# Design review: an antibody Fv against Rpl7ae

The target is Rpl7ae from Enterocytozoonidae, a member of the L7Ae family of RNA-binding proteins.

Target sequence, possibly a single domain: MEQREILSEKKSAVLFKLIGEYHNSKNIKKGINETIKAIKDGSALCVVLANDSVPMCLTDSITLLCEQQGTSYVYVQSKDSLGKACKLPLDTISVAIVEKKNEDNTRLNKDFSEFL

Starting Fv: VH: QVQLQESGPGLVKPSETLSLTCTVSGGILSNPNVSWGWIRQPPGKGLEWIGSIDRSGTTTYNPSLKSRVTISVDTSKNQFSLKMNSMTAADTAVYYCARGLVGIFGGVSGLIRGLLDYWGQGTLVTVSS VL: QSALTQPPSVSGAPGQRVAISCTGSSALIGADNGVHWYQQLPRTAPKLLIYGNSKRPSGVPDRFSGSQSGTSASLVITGLQPEDEADYFCQSYDSSTKVYVFGTGTKVTVL

Predicted complex (target, then binder):
């Protein structure tokens, strides 16, 4: 069984703030179907998954695709917190941080590389 | 499934330039979390990394080869290429292209970084007059 | 400059255990560096065998295992089979310089 490395609460808070900013600039895709599309079209800079999603096979299928395509992914603890960060009224188990085609993504890439 | 295939001439004359191309299928070169690399292996010897390129065109080269190596990417053809100047008999080798993972993969901290997970079949390049 | 050193050869009879060491600097092998292992059968491309020190990709038998301690990594083959006769390479990546480094290679001979 593969051990999940969950972002610390401090790093998760920073990530959630960035997700809110990226929601406003339309640099996120929300939910499993949109996440899969972003992985397949190469626009996903990183995928954010909730560790408390049940059943685990939902996020496991996304991480297998990420590994196949070479797309980065991280786990946060709570689907409730991820949903709130995305400005959704319901829980969210997956979000993709995405680049926009034919637009300047320099700040997005800089913010995320510093986040590490 | 991601597949890589090398193509180019199998014979190069001394002092001339080697030009190889790697065609990628089942994956996207513009993926922000991968690097695309060239590795060679002289007959009966070990593996030597030549250099790598990311989707932005940023290259890193083996310092021992840097002065005569250029790697480039053509995202429209989903290909990346190797040029190596001033070839000698010592450059006779099998040349491989490979995909390198340089992102973050949540179940394994930074331990997957630098993994070369897909390789081409390799192409023999002989340097001979 | 940076190197990963392996023994040139190891051997064992069928069913025996063999181990291959991979030693390097703290920049190449450490808590933040995963060591990857490749098997190369004669006249074939290297094939991923172990990654991130100890993880096996799908299709690799569990008689292959890996570990890391200090500035050393190890690949272990238990229950050695004739088809395990191959060259084995360790490899790491220095994320600060973005340089890939291969080990010197080890030939495994099955007696």
């Amino acid at each position: 069984m593969e051990q999940r490395e969950i972002l610390s609460e401090k790093k998760s808070a920073v990530l959630f703030k960035l997700i809110g900013e990226y929601h406003n600039s339309k640099n996120i895709k929300k939910g499993i179907n949109e996440t899969i599309k972003a992985i397949k079209d190469g626009s996903a800079l990183c995928v954010v998954l909730a560790n408390d999603s049940v059943p685990m096979c939902l996020t496991d299928s996304i991480t297998l695709l990420c590994e196949q395509q070479g797309t980065s992914y991280v786990y946060v603890q709570s689907k409730d917190s991820l949903g709130k960060a995305c400005k959704l009224p319901l829980d969210t188990i997956s979000v993709a941080i995405v680049e926009k085609k034919n637009e300047d993504n320099t700040r997005l890439n800089k913010d995320f590389s510093e986040f590490l | 499934q991601v597949q890589l295939q090398e193509s180019g001439p199998g014979l190069v004359k001394p002092s001339e330039t080697l030009s190889l191309t790697c065609t990628v299928s089942g994956g996207i070169l513009s993926n922000p979390n991968v690097s695309w690399g060239w590795i060679r292996q002289p007959p009966g010897k070990g593996l030597e990394w030549i250099g790598s390129i990311d989707r932005s065109g940023t290259t890193t080269y083996n310092p021992s080869l840097k002065s005569r190596v250029t790697i480039s990417v053509d995202t429209s053809k989903n290909q990346f290429s190797l040029k190596m100047n001033s070839m000698t008999a010592a450059d006779t080798a099998v040349y491989y292209c490979a995909r390198g993972l340089v992102g973050i993969f949540g179940g394994v901290s930074g331990l997957i970084r630098g993994l070369l997970d897909y390789w081409g079949q390799g192409t023999l390049v002989t340097v001979s007059s | 400059q940076s190197a990963l050193t392996q023994p040139p050869s190891v051997s064992g009879a069928p069913g025996q255990r063999v181990a291959i060491s991979c030693t390097g600097s703290s920049a190449l092998i450490g808590a933040d560096n995963g060591v990857h292992w490749y098997q190369q059968l004669p006249r074939t491309a290297p094939k991923l065998l172990i990654y991130g020190n100890s993880k096996r990709p799908s299709g690799v038998p569990d008689r292959f295992s890996g570990s890391q301690s200090g500035t050393s990594a190890s690949l272990v083959i238990t229950g050695l089979q004739p088809e395990d006769e191959a060259d084995y390479f360790c490899q790491s990546y220095d994320s600060s310089t973005k340089v890939y480094v291969f080990g010197t290679g080890t030939k495994v001979t099955v007696l």

The site centres on Glu67 to Tyr73, where a helix runs through a loop into a strand. Around it lie Ile39 to Leu45, Glu99 and both ends of the chain.

Binder residues carry H: (heavy) or L: (light), target residues have no prefix, and numbering is sequential along each chain. All structures here are predictions, and every change in binding is a computer model's judgement, not a measurement. Each design modifies the incumbent, the best design so far.

## The strand edge and the flanking loops

The first design makes H:Ile104Thr in CDR-H3. The isoleucine rests against Leu116 while its backbone hydrogen-bonds to Ser72 and Tyr73. On evaluation, the edit is predicted to hurt binding badly. No reliable pose emerges, so lost hydrophobic contact is only a possible cause.

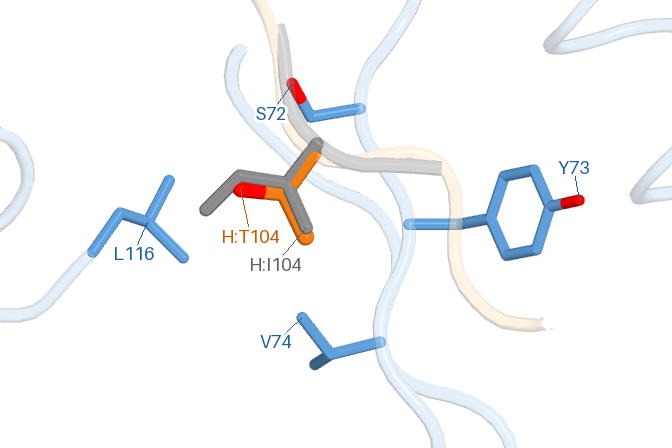
H:Ile104Thr beside Ser72, Tyr73, Val74 and Leu116, with the old side chain gray, the new one orange and target residues blue. Dashes in these pictures mark polar contacts in a single prediction; the text goes by what most predictions agree on, which may be fewer bonds.

The next design pairs H:Gly26Leu in CDR-H1 with H:Arg55Leu in CDR-H2. The glycine backbone hydrogen-bonds to Gln69, and the arginine forms a salt bridge with Glu99. The binder bearing both is predicted to underperform the incumbent. Neither leucine holds a lasting contact. The lost salt bridge is a plausible cause, though neither edit is tested alone.

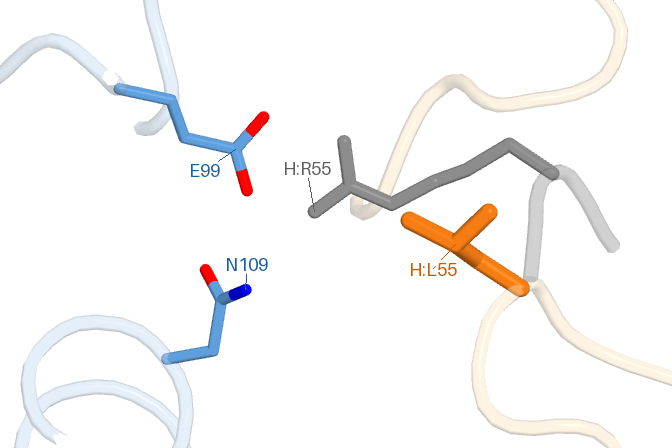
H:Arg55Leu with target Glu99 and Asn109.

H:Ile104Thr returns with L:Val99Tyr, replacing the isoleucine against Leu116 and a CDR-L3 valine with no stable contact. The upshot is that this variant is expected to bind worse. The threonine keeps the backbone bonds but loses Leu116, while the tyrosine engages nothing. A smaller, more polar side chain probably gives up useful packing in this setting. The starting Fv remains the incumbent.

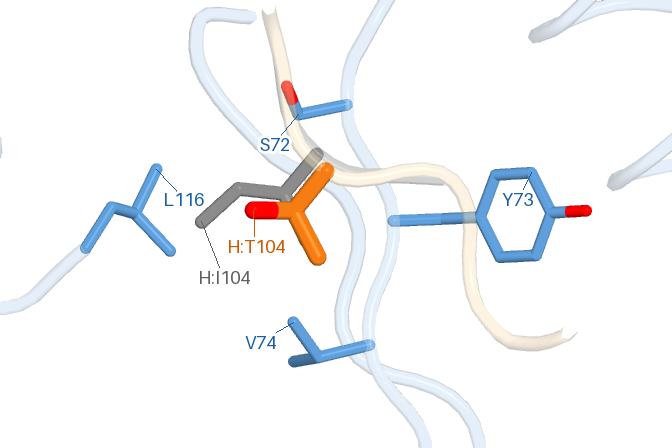
H:Ile104Thr near Ser72, Tyr73, Val74 and Leu116.

## CDR-H3 and CDR-H1 around the central loop

H:Val102Arg changes a CDR-H3 residue that has no persistent target contact. The verdict: predicted binding improves over the incumbent, and the edit is carried forward. The arginine finds no steady partner either, so the contacts do not explain the gain.

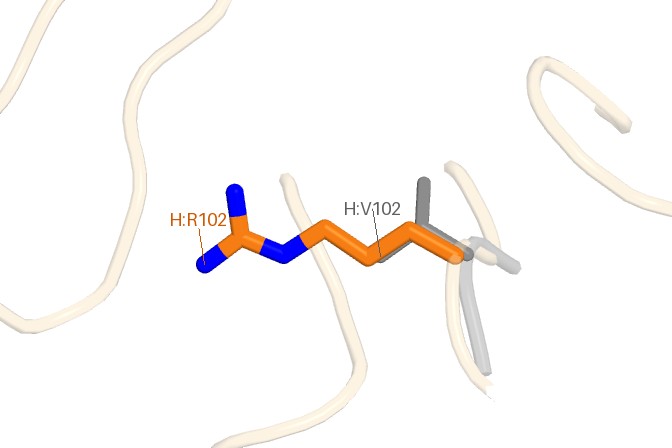
H:Val102Arg, with no target residue close enough to draw.

H:Phe105Gly comes with H:Gly107Thr. The phenylalanine lies across Glu67, Gly70, Thr71 and Tyr73, while H:Gly107 grazes Glu5 and Tyr73. This variant's modelled affinity appears far lower than the incumbent's. H:Gly105 only brushes Tyr73, and the threonine makes faint contacts. The pose shifts, and H:Ile104 loses its backbone bond to Tyr73 and its contact with Val74. Removing the aromatic ring may unseat the loop, although the threonine could contribute.

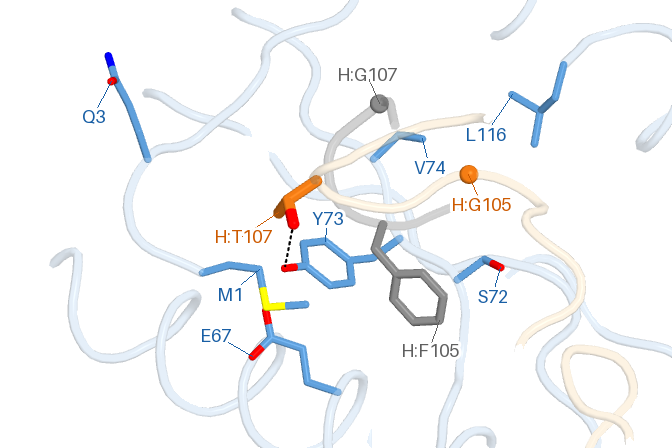
H:Phe105Gly and H:Gly107Thr near Glu67, Ser72, Tyr73 and Val74, with the old binder laid onto the new pose.

H:Asn31Arg in CDR-H1 is combined with H:Ile104Thr. The asparagine hydrogen-bonds to Thr71 and the Gln69 backbone, and the isoleucine side chain contacts Val74 and Leu116. Evaluated together, the edits help predicted binding, and both are kept.

The arginine retains the asparagine's bonds, adds others to the Ile39 backbone and to Gln69, and lies against Gln69 and Gly70. The threonine keeps only its backbone bonds, and H:Asn33 loses a bond to the Ser72 backbone. Given the threonine's earlier showings, the arginine's reach and hydrogen-bond donors probably supply the gain, but H:Arg102 is now present too and no design isolates the effect.

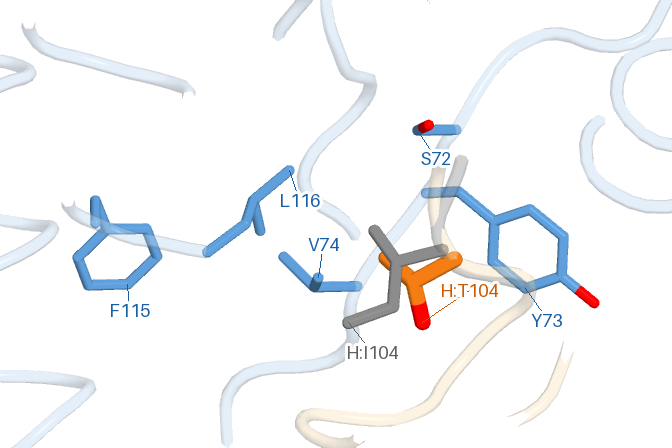
H:Ile104Thr among Ser72, Tyr73, Val74, Phe115 and Leu116.

H:Gly26Ser and H:Gly106Arg replace glycines whose backbones bond to Gln69 and Tyr73, respectively. The binder carrying them falls far behind the incumbent in predicted binding. Both bonds disappear, as does one from H:Gln1 to Gln68, although the arginine contacts Tyr73 and forms salt bridges with Glu2 and Glu67. Glycine may permit a backbone pairing with the strand that new charge pairs cannot replace.

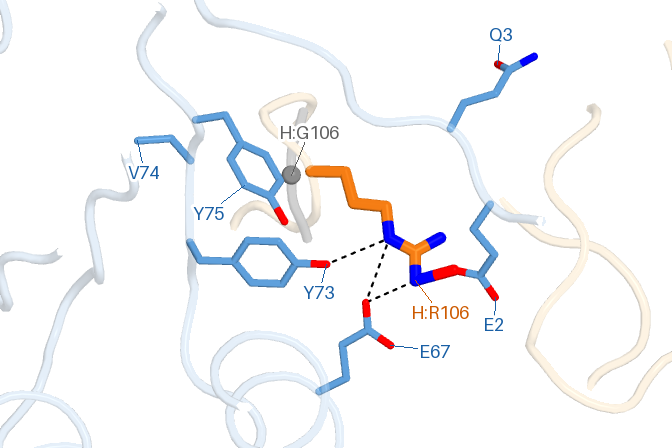
H:Gly106Arg with Glu2, Glu67, Tyr73 and their neighbours.

## Contacts at the helix end

H:Tyr118Phe in CDR-H3 accompanies L:Arg56Asn in CDR-L2. The original residues only skim Gln68 and Met1, respectively. In short, this variant is expected to bind about as well as the incumbent, which stays. The phenylalanine lightly touches Glu67 and Gln68, and the asparagine has no stable contact, suggesting that neither the hydroxyl nor this charge matters much.

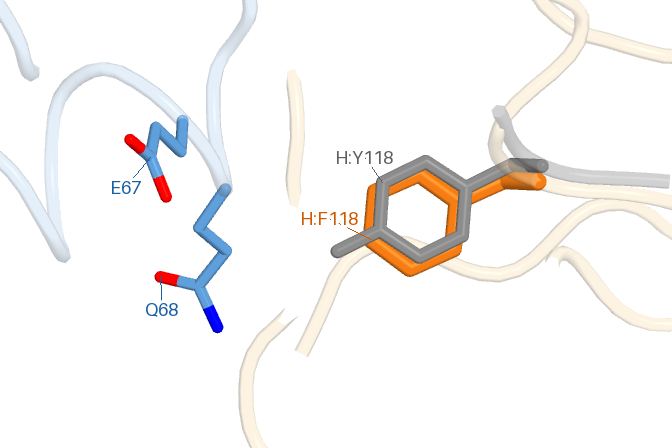
H:Tyr118Phe beside Glu67 and Gln68.

H:Arg31Ala is paired with H:Arg99Ile. H:Arg31 spans Ile39 and Gln69 to Thr71, while H:Arg99 in CDR-H3 bonds to the backbone of Glu67, Gln68 and Gln69. The result: computed binding deteriorates sharply. The complex cannot be placed with confidence. Helix ends expose carbonyl oxygens that suit arginine, and neither new side chain can donate a hydrogen bond, which may explain the loss.

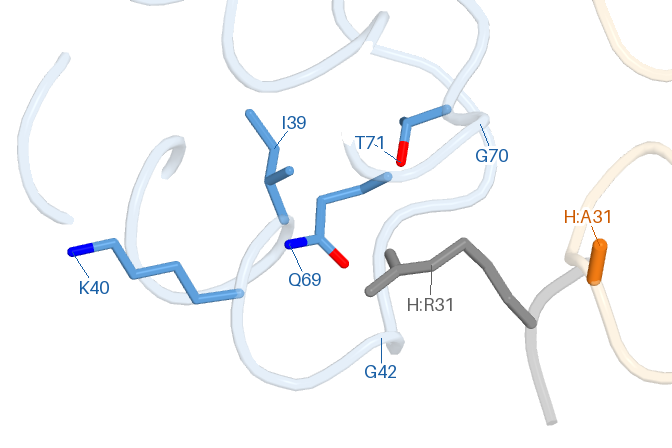
H:Arg31Ala near Ile39, Gly42, Gln69 and Thr71.

H:Arg31Glu changes the same bridging arginine, alongside H:Gly103Pro at a glycine that grazes Ser72. Predicted affinity seems far below the incumbent's. Again there is no dependable pose. Glutamate is a poor partner for carbonyls and proline could distort CDR-H3, so either may be responsible.

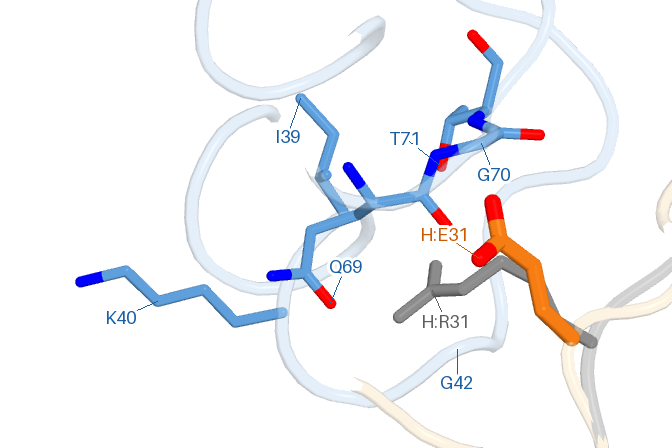
H:Arg31Glu laid onto the earlier design's pose, near Ile39, Gly42, Gln69 and Thr71.

H:Gly26Asn alone replaces the glycine whose backbone bonds to Gln69. In the computed evaluation it neither helps nor hurts binding, and it is not kept. The asparagine merely brushes Gln69, and the bond from H:Gln1 to Gln68 goes. These bonds look dispensable, which shifts suspicion toward H:Arg55Leu and H:Gly106Arg in the earlier pairs.

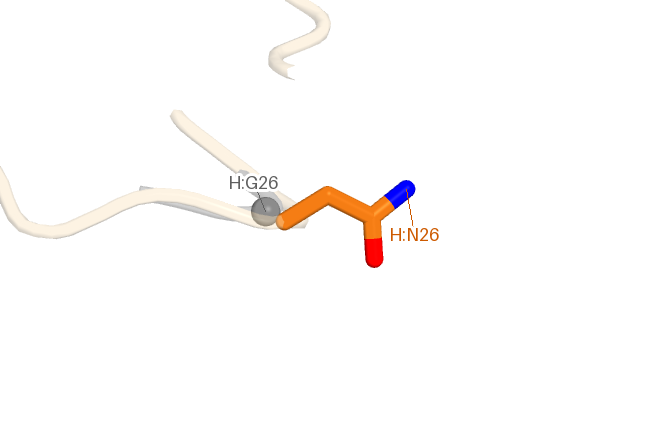
H:Gly26Asn, with no target residue near enough to show.

H:Gly27Tyr enlarges a CDR-H1 residue in faint contact with Gln69. The binder bearing it is predicted to perform like the incumbent and is set aside. The tyrosine rests on Gln69 and bonds to its backbone, H:Arg31 gains Lys40 and Gly42, and H:Pro32 meets Glu99. However, H:Arg31 loses its Gln69 backbone bond, H:Val2 leaves Gln68 and H:Ile28 leaves Asp41. Gains and losses apparently cancel.

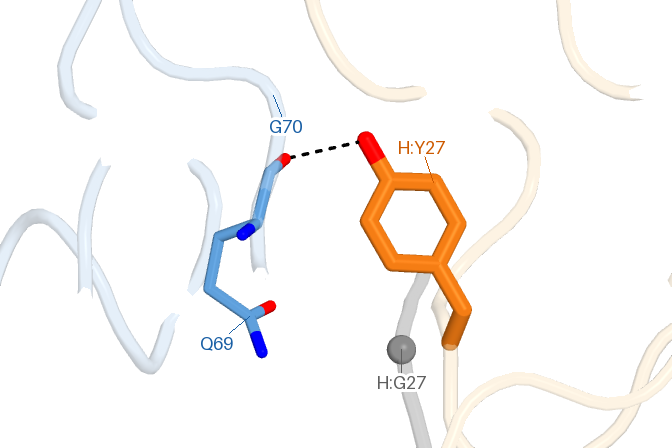
H:Gly27Tyr beside Gln69 and Gly70.

H:Ile28Val shortens the side chain lying against Asp41. On balance, the variant is modelled to bind about the same, and the incumbent stands. The valine only skims Lys40 to Gly42 and Gln69, while H:Arg31 gains contact with Gly42. The isoleucine's packing seems minor or easily offset.

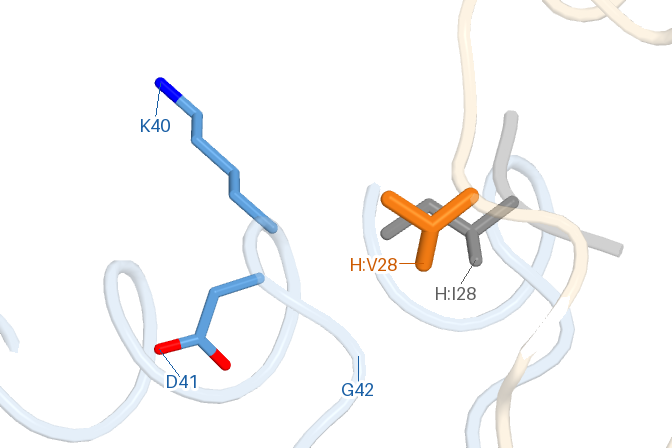
H:Ile28Val with Lys40, Asp41 and Gly42.

## CDR-H3 and the light chain

H:Arg99Pro and L:Arg56Val replace the arginine bonded to the helix end and the one grazing Met1. The outcome: predicted binding drops steeply against the incumbent. No trustworthy pose results. Since L:Arg56 tolerates asparagine, the likelier cause is the proline, which removes hydrogen-bond donors and constrains the loop's base.

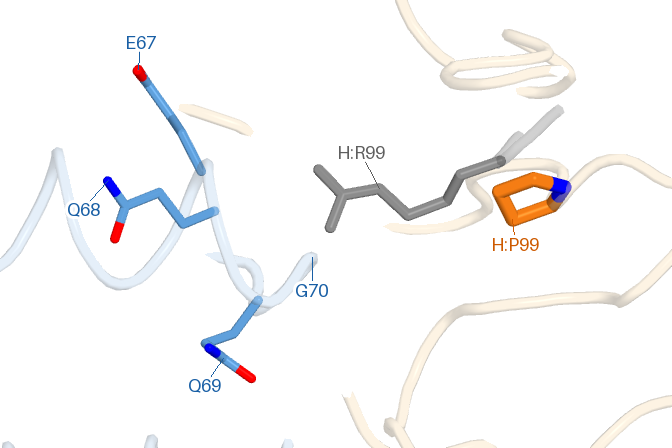
H:Arg99Pro beside Glu67, Gln68, Gln69 and Gly70.

H:Leu111Arg in CDR-H3 joins L:Tyr51Arg in the framework. The leucine has no lasting contact, and the tyrosine leans on Met1. Modelled affinity appears higher than the incumbent's, and both edits are kept. L:Arg51 forms a salt bridge with Glu67, H:Arg31 gains Gly42, and H:Arg111 has no steady partner. The salt bridge is the most visible explanation, but the edits are not tested separately.

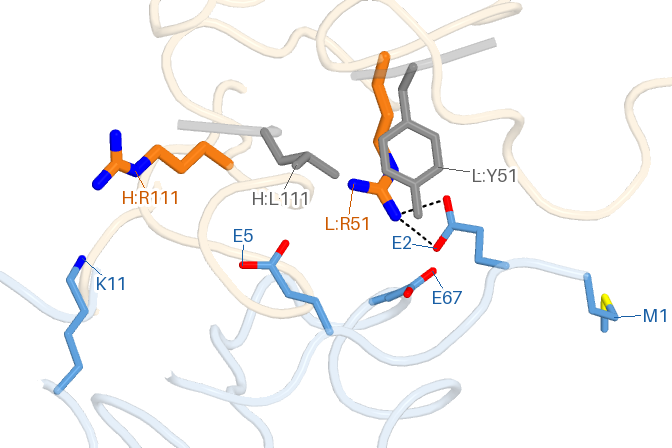
L:Tyr51Arg and H:Leu111Arg with Met1, Glu2, Glu5, Lys11 and Glu67.

## The whole interface

The best design carries H:Asn31Arg, H:Val102Arg, H:Ile104Thr, H:Leu111Arg and L:Tyr51Arg. It is predicted to bind far better than the start, with a confidently modelled interface.

Final Fv: VH: QVQLQESGPGLVKPSETLSLTCTVSGGILSRPNVSWGWIRQPPGKGLEWIGSIDRSGTTTYNPSLKSRVTISVDTSKNQFSLKMNSMTAADTAVYYCARGLRGTFGGVSGRIRGLLDYWGQGTLVTVSS VL: QSALTQPPSVSGAPGQRVAISCTGSSALIGADNGVHWYQQLPRTAPKLLIRGNSKRPSGVPDRFSGSQSGTSASLVITGLQPEDEADYFCQSYDSSTKVYVFGTGTKVTVL

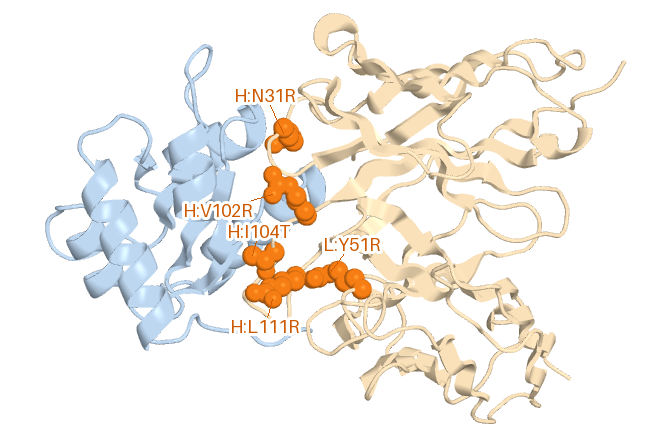
The final complex, with the target pale blue, the binder pale orange and side chains that differ from the start as orange spheres.

The predictions favor long hydrogen-bond donors at the helix end, with H:Arg31 reaching the backbone of Ile39 and Gln69 and H:Arg99 that of Glu67 and Gln68. They also favor positive partners for the acidic residues, H:Arg55 for Glu99 and L:Arg51 for Glu67. Along the strand, they favor aromatic H:Phe105 and backbone pairing with Tyr73 from H:104 and H:Gly106. Most of these preferences are inferred from paired edits. Threonine at H:104 has no demonstrated advantage over isoleucine, whereas H:Arg102 improves predicted binding without a steady contact.

The models tolerate some change at H:26 to H:28, H:118 and L:56, with no gain. They argue against hydrophobic or acidic replacements for the bonding arginines, proline at H:99 or H:103, removing the ring at H:105 and adding bulk at H:106.